The binder covers a patch of target surface built mostly from loops, with a few strand residues alongside, where aromatic, aliphatic and charged side chains sit close together. The target is a Rothia protein of peptidase inhibitor family I36, or possibly one domain of it.

Target sequence: MLASTLALGAIVPLTITPASAVPHCPAGATCLYDDIWFGGRHQTYYNHEVSWIGDYMNDRTSSYVLGATTDREHPYHLFYQHINYGGASFYDRKGKAHSDLRGVYFPGGGNWSDEISSHQHATR

Starting binder sequence: SAEENRRALEARLDQAIASGNVEFARLLMSALRDGEQPTTPPEFRISEEVRARILRRFEDFLASQ

Predicted complex (target, then binder):
Amino acid sequence: MLASTLALGAIVPLTITPASAVPHCPAGATCLYDDIWFGGRHQTYYNHEVSWIGDYMNDRTSSYVLGATTDREHPYHLFYQHINYGGASFYDRKGKAHSDLRGVYFPGGGNWSDEISSHQHATR
Amino acid sequence: SAEENRRALEARLDQAIASGNVEFARLLMSALRDGEQPTTPPEFRISEEVRARILRRFEDFLASQ
């Protein structure tokens, strides 16, 4: 919604800043943050299946947002400890957020902070 | 710790206020209010009194926008 493109040869009346430092998490996307409460560096993943979250976020995720969806076939999203959907896993419903992964535990002890390596949408 | 959690959340609020970032403030407030979302471990949770105070700060900021 920016009318500034109409400013050729004219004074553009609209200048909107500052933009958000934290991006909106789009519908269907997965947004990972390196600090609790959606802080620090972050990455938005648009693909439904992400076999490797990449070096930028590897071993750094402390909080997340799952964009909402109307997809009745894949209302959930799975997070995996290892690449290629390996290791332990947990899931959440799309449209939910988690402010601190230190509150999500492995059965044998330890928590999911800085552990996510891959993720994909899920049925059921 | 509870203090670490509180400091992080208030830092995010300060960031949202300083930048005028209404969308971020709404995300933070939603996550703080949503009892269904997995949250900080019990031993790290901020008290209800502190939570209410922080929510009031979010509400005041949003009202000023």
């Amino acid at each position: 919604m920016l009318a500034s493109t109409l400013a050729l040869g004219a004074i553009v009346p609209l200048t909107i800043t500052p933009a958000s430092a934290v991006p909106h998490c789009p519908a269907g996307a997965t947004c990972l943050y390196d600090d609790i409460w959606f802080g620090g560096r972050h990455q938005t993943y648009y693909n439904h299946e992400v076999s490797w979250i990449g070096d930028y976020m590897n071993d750094r995720t402390s909080s997340y947002v799952l964009g909402a969806t109307t997809d009745r076939e894949h209302p959930y999203h799975l997070f995996y400890q290892h690449i290629n959907y390996g290791g332990a896993s947990f899931y959440d419903r799309k449209g939910k957020a988690h402010s601190d992964l230190r509150g999500v535990y492995f059965p044998g002890g330890g928590n999911w902070s800085d552990e996510i390596s891959s993720h994909q949408h899920a049925t059921r | 710790s509870a203090e670490e959690n509180r400091r992080a959340l208030e830092a995010r609020l300060d960031q949202a206020i300083a930048s005028g970032n209404v969308e971020f403030a709404r995300l933070l407030m939603s996550a703080l209010r949503d009892g269904e979302q997995p949250t900080t471990p019990p031993e790290f949770r901020i008290s209800e009194e502190v939570r209410a105070r922080i929510l009031r700060r979010f509400e005041d900021f949003l009202a000023s926008q």

The 65-residue minibinder meets this surface with two helices and a loop. Each step makes one or two replacements in the baseline, meaning the best design so far. All structures and outcomes here are computed, and none is measured in the laboratory.

## Step 1: E4Q

Bottom line on E4Q: predicted binding is essentially unaffected. In the binder's first helix, E4 forms a salt bridge with target R102. Neutral glutamine gives that up and only grazes target I36 and R102, so this ion pair seems to contribute little. The baseline keeps E4.

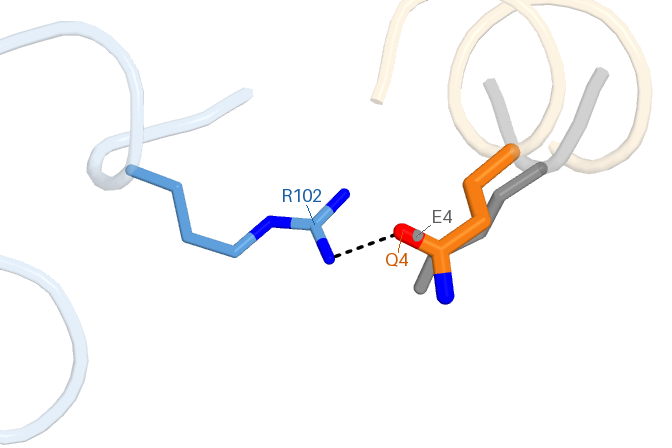
Binder replacement E4Q near target R102, with the old side chain gray, the new one orange and target residues blue. Here and below, any dashes link polar atoms that lie close in one sampled model; the text counts only contacts that most of the models share.

## Step 2: L28E

Engineered into the baseline, L28E greatly loosens predicted binding. L28, in the second helix, rests against target W37, whereas the glutamate variant cannot be placed reliably on the target. A carboxylate is costly to strip of water and probably makes a poor neighbor for the indole ring. Leucine stays.

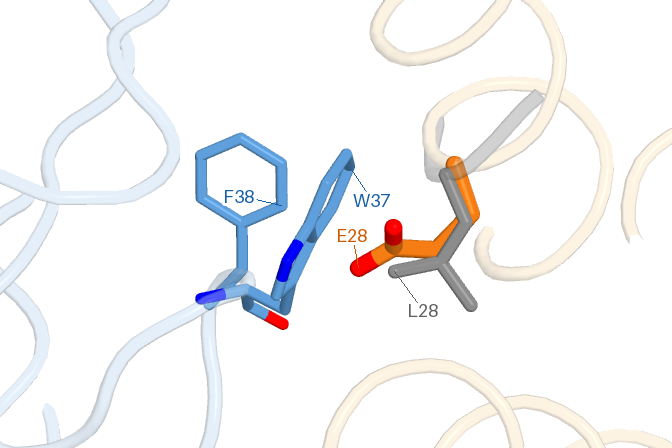
L28E beside target W37 and F38, with the variant laid onto the baseline's pose.

## Step 3: R12L

Carrying R12L, the design is expected to bind far more weakly than the baseline. From the first helix, R12 forms a salt bridge with target D35, hydrogen bonds to the backbone of target I36 and W37, and lies against W37 and G39. Leucine can supply none of the polar interactions, which likely explains why no dependable binding geometry emerges. Arginine stays.

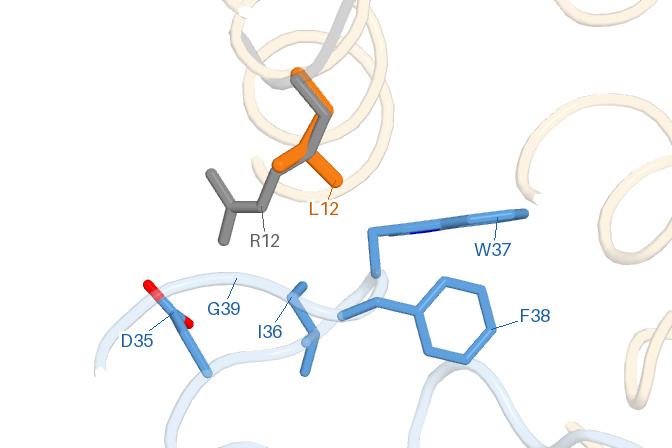
R12L superimposed on the baseline's pose, with target D35, I36, W37, F38 and G39.

## Step 4: E36N and I46F

With E36N and I46F installed, the design is predicted to be a superior binder. Both are loop positions with no lasting target contact beforehand. N36 still has none, but F46 reaches target W37. The binder also shifts: its N5 settles against target W37, its E43 hydrogen bonds to target Y105, and its F44 meets target D100.

An added aromatic contact is a plausible reason for the gain, although neither replacement is tested alone. Both are carried into the new baseline.

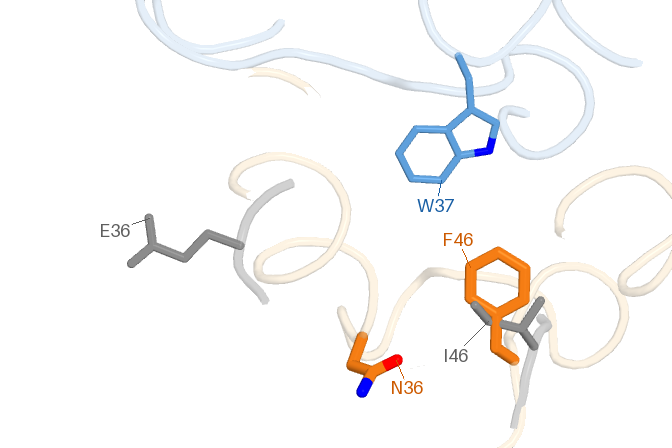
E36N and I46F with target W37, the earlier binder laid onto the variant's pose.

## Step 5: A8I and N21T

The variant with A8I and N21T is set against the baseline, and its computed binding is inferior. In the first helix, A8 touches target I36, and isoleucine adds W37. Loop residue N21 skims target S20 and V22, while threonine sits against V22. Binder L28 also picks up target W37, but binder N5 loses its nonpolar contact there and binder F44 leaves target D100.

Local gains may thus be paid for elsewhere, though the two replacements cannot be judged separately. Neither is kept.

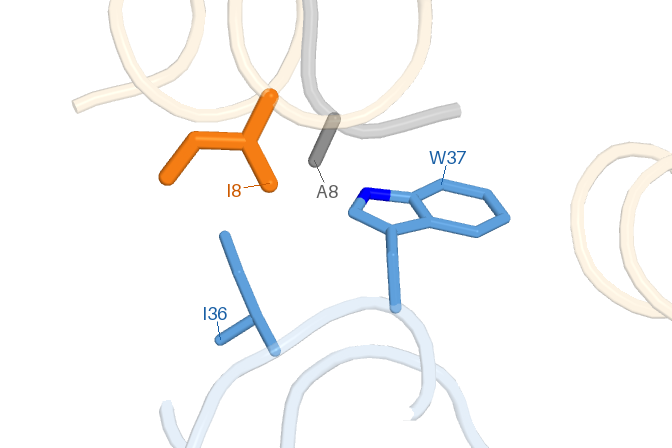
A8I next to target I36 and W37.

## Step 6: A31Y

According to the prediction, the A31Y variant binds much worse than the baseline. A31, in the second helix, nestles against target W37 and F38. Tyrosine touches F38 and A97 instead, and binder L27 loses its hold on target F38 and V65. The large ring probably props the helix away from a surface that a methyl group fits closely. Alanine stays.

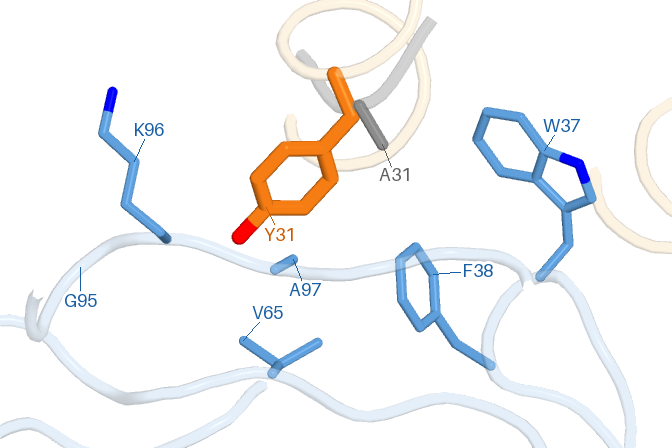
A31Y among target W37, F38, V65, G95, K96 and A97.

## Step 7: A8V and L27W

Bottom line on A8V with L27W: much poorer predicted binding. Valine at position 8 extends the contact from target I36 to W37. In the second helix, L27 lies against target F38 and V65; tryptophan keeps V65, loses F38 and spreads over V22, P23, H24 and Y33, while the binder shifts position. The extra bulk may disturb the fit, but either replacement could be responsible. Both are dropped.

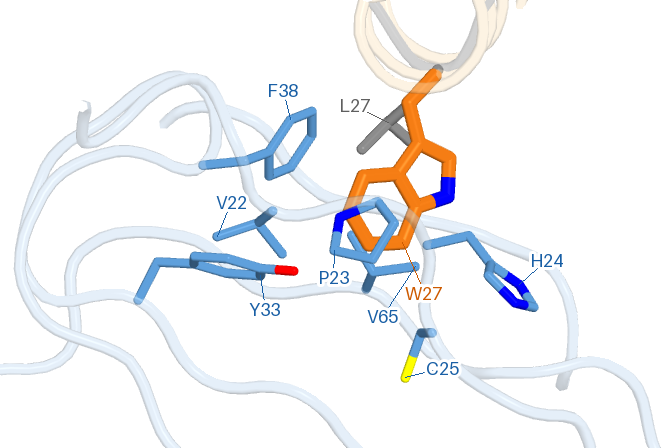
L27W with target V22, P23, H24, C25, Y33, F38 and V65.

## Step 8: R12F

Engineered into the baseline, R12F is predicted to weaken binding severely, and the variant's placement is uncertain. Phenylalanine offers a flat surface, as arginine's guanidinium group does, but can neither pair with target D35 nor donate hydrogen bonds to the neighboring backbone. As with leucine, nonpolar bulk seems no substitute for polar chemistry. R12 is retained.

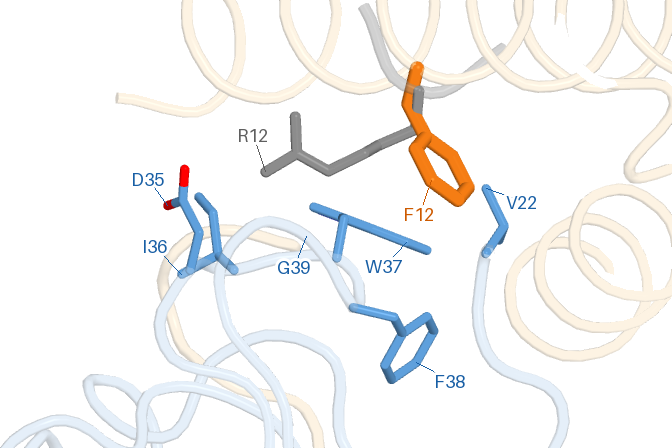
R12F laid onto the baseline's pose, with target V22, D35, I36, W37, F38 and G39.

## Step 9: A8L and R12P

Carrying A8L and R12P, the design is probably a far weaker binder, by the calculation. No trustworthy complex remains to compare with A8's contact on target I36 or R12's network around target D35. Proline removes arginine's polar group and tends to break helices. Since losing R12 is already very costly in earlier steps, this says little about A8L. Neither is adopted.

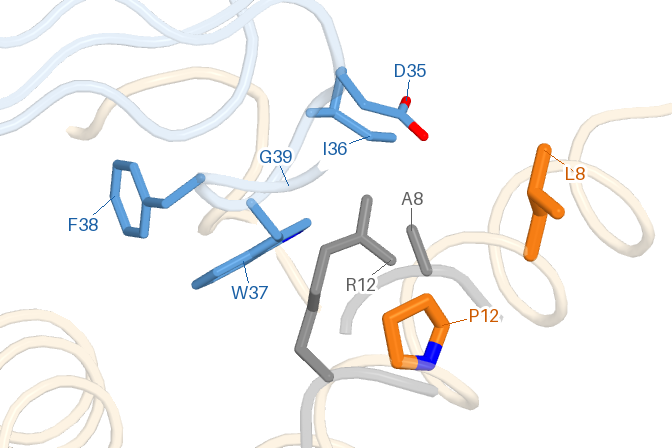
R12P and A8L on the baseline's pose, beside target D35, I36, W37, F38 and G39.

## Step 10: L27R

With L27R installed, the design is expected to be a greatly inferior binder. Leucine fits against the hydrophobic pair of target F38 and V65, while the arginine variant has no well-defined position on the target. A long, charged side chain presumably suits this greasy spot poorly. L27 remains.

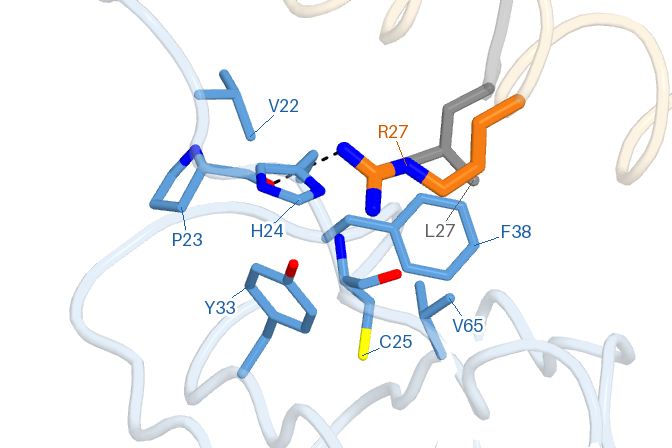
L27R near target V22, P23, H24, C25, Y33, F38 and V65.

## Step 11: F24Y and L27R

The variant with F24Y and L27R is set against the baseline, and its modelled binding is far inferior. Binder F24 and L27, about a turn apart in the second helix, both touch target F38, and with both replaced no convincing arrangement is found. L27R alone causes a large loss, so the effect of tyrosine's hydroxyl is unknown. Both are discarded.

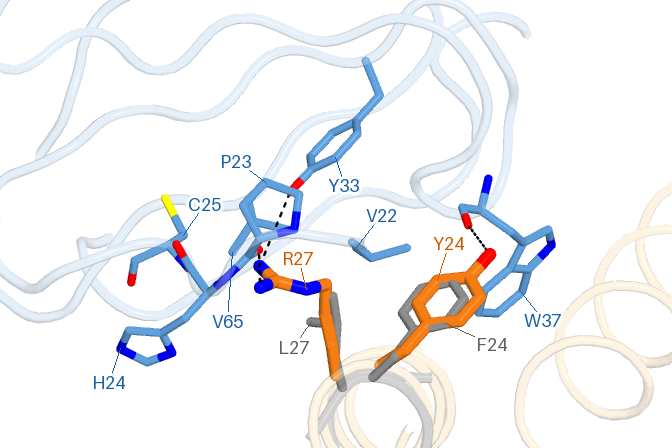
L27R and F24Y with target V22, P23, H24, C25, Y33, W37 and V65.

## Step 12: F24I and F44Y

According to the prediction, the variant with F24I and F44Y binds far worse than the baseline, and its pose is unreliable. Binder F24 normally touches target F38, and loop residue F44 lies across target D100, R102 and G103. Isoleucine removes a ring at the first site, and tyrosine adds a hydroxyl at the second. Either could upset the packing, so both phenylalanines stay.

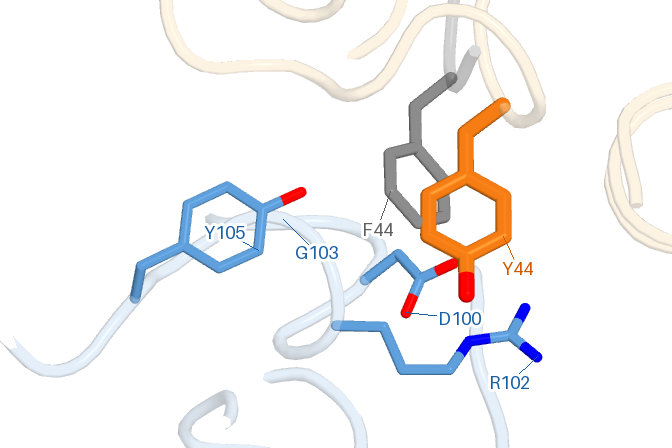
F44Y beside target D100, R102, G103 and Y105.

## Step 13: L9N

Bottom line on L9N: sharply poorer predicted binding. L9, in the first helix, is another nonpolar side chain against target W37. Asparagine is similar in size but polar and less comfortable in a helix, and the variant finds no credible seat. Together with L28E, this suggests that W37 prefers hydrocarbon at these two positions. L9 is kept.

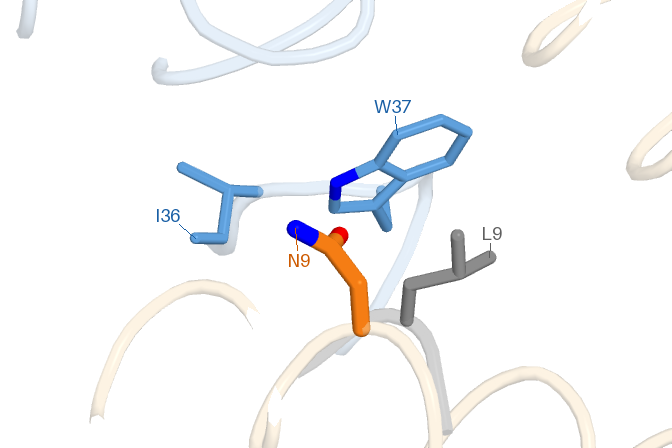
L9N overlaid on the baseline's pose, with target I36 and W37.

## Step 14: A31S

Engineered into the baseline, A31S loosens predicted binding. Serine still touches target W37 and F38, but farther away binder N5 loses its packing against target W37, binder E43 its hydrogen bond to target Y105, and binder F44 its contact with target D100. The loss is milder than with tyrosine, suggesting that position 31 is best both small and nonpolar. Alanine stays.

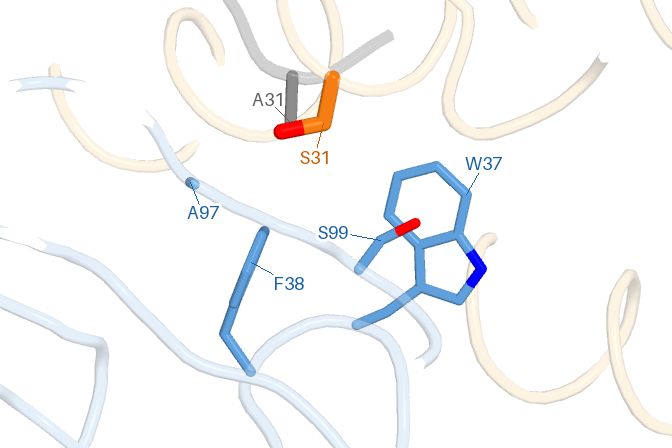
A31S with target W37, F38, A97 and S99.

## Step 15: F24W

Carrying F24W, the design is predicted to bind more weakly than the baseline. Tryptophan keeps phenylalanine's contact with target F38 and adds V22 and P23. These contacts do not explain the loss, and they show that touching more of the target need not improve a design. The baseline keeps F24.

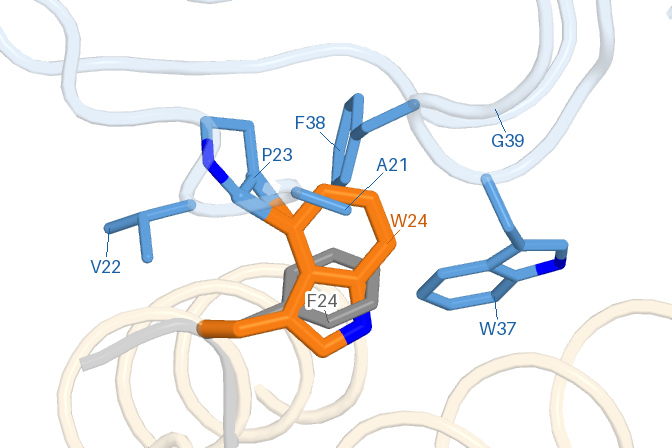
F24W among target A21, V22, P23, W37, F38 and G39.

## Step 16: R12S

With R12S installed, the design is expected to be an inferior binder. Serine retains a hydrogen bond to the backbone of target W37 but loses arginine's other contacts, including the salt bridge to target D35. The penalty is smaller than with leucine or phenylalanine, perhaps because a small polar group can still serve the backbone here. R12 remains.

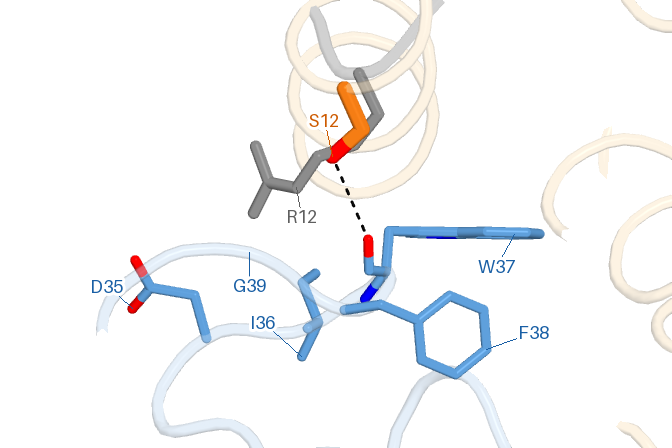
R12S beside target D35, I36, W37, F38 and G39.

## Step 17: N5D

The N5D variant is set against the baseline, and its predicted binding is far superior. In the first helix, N5 hydrogen bonds to target W37 and D100 and leans on W37. Aspartate preserves both interactions with W37, exchanges the D100 hydrogen bond for simple contact, and forms a salt bridge with target R102.

The new ion pair apparently outweighs having a like charge near D100. Compare E4Q, where losing a bridge to the same arginine hardly matters: the value of a charge seems to depend on its placement. D5 enters the baseline.

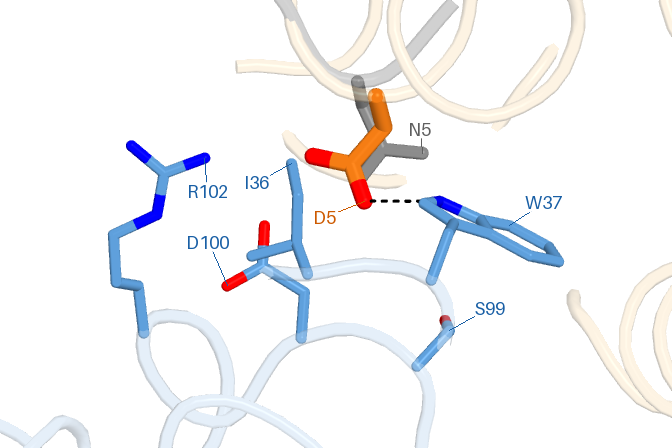
N5D with target I36, W37, S99, D100 and R102.

## Step 18: E23N

According to the prediction, the E23N variant binds much worse than the baseline and cannot be positioned with confidence. Binder E23, in the second helix, hydrogen bonds to target H24 in the starting design but has no persistent target contact in this baseline. Contacts therefore leave the result unexplained; an effect on charge or helix stability is only a guess. Glutamate stays.

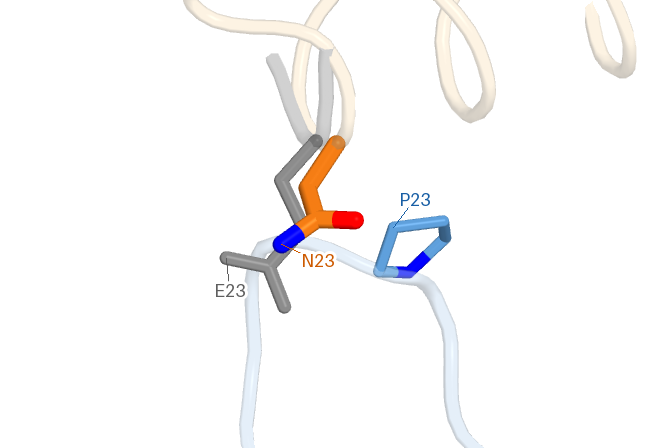
E23N laid onto the baseline's pose, near target P23.

## Step 19: S30M

Bottom line on S30M: improved predicted binding. S30, in the second helix, makes no regular contact, whereas the longer methionine reaches target V22. Binder E23 also gains a hydrogen bond to the backbone of target H24, and binder F24 comes against that histidine. A flexible, nonpolar side chain seems to help settle the helix along this target loop. M30 is carried forward.

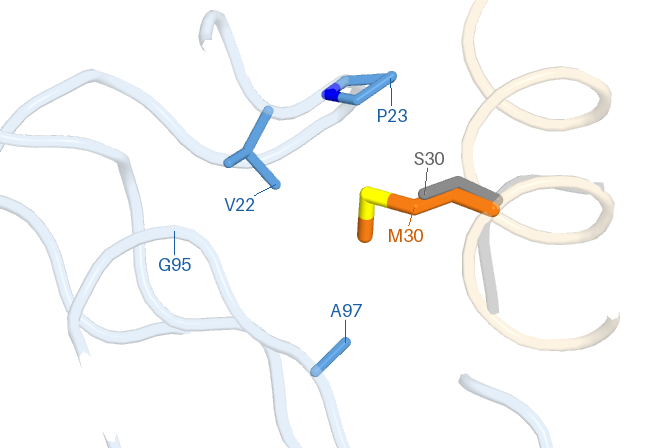
S30M with target V22, P23, G95 and A97.

## The final design and its target

The best design combines N5D, S30M, E36N and I46F. It is predicted to bind far better than the starting design, and its interface is modelled with confidence.

Final binder sequence: SAEEDRRALEARLDQAIASGNVEFARLLMMALRDGNQPTTPPEFRFSEEVRARILRRFEDFLASQ

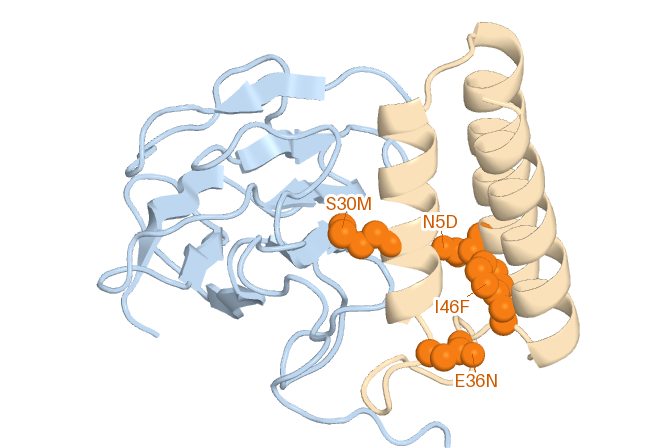
The whole final complex, with the target pale blue, the binder pale orange and side chains that differ from the start as orange spheres.

The predictions favor a binder that surrounds target W37 and F38 with well-fitted nonpolar side chains: leucine at positions 9, 27 and 28, and alanine at 31. Phenylalanine at 46 joins them, though its benefit is seen only together with E36N. Methionine at 30 extends the nonpolar contact to target V22.

Around that center, they favor precisely placed charges: arginine at 12 for target D35 and the adjacent backbone, and aspartate at 5 for target W37 and R102. Binder E4 tolerates glutamine, while binder E23 is better left alone. Binder F24 outperforms tryptophan, and the evidence for keeping binder A8 and F44 comes only from paired replacements.

The predictions disfavor the polar or charged replacements tried at 9, 27, 28 and 31, nonpolar ones at 12, and a large ring at 31. On this surface, close fit and matched chemistry appear to matter more than added bulk.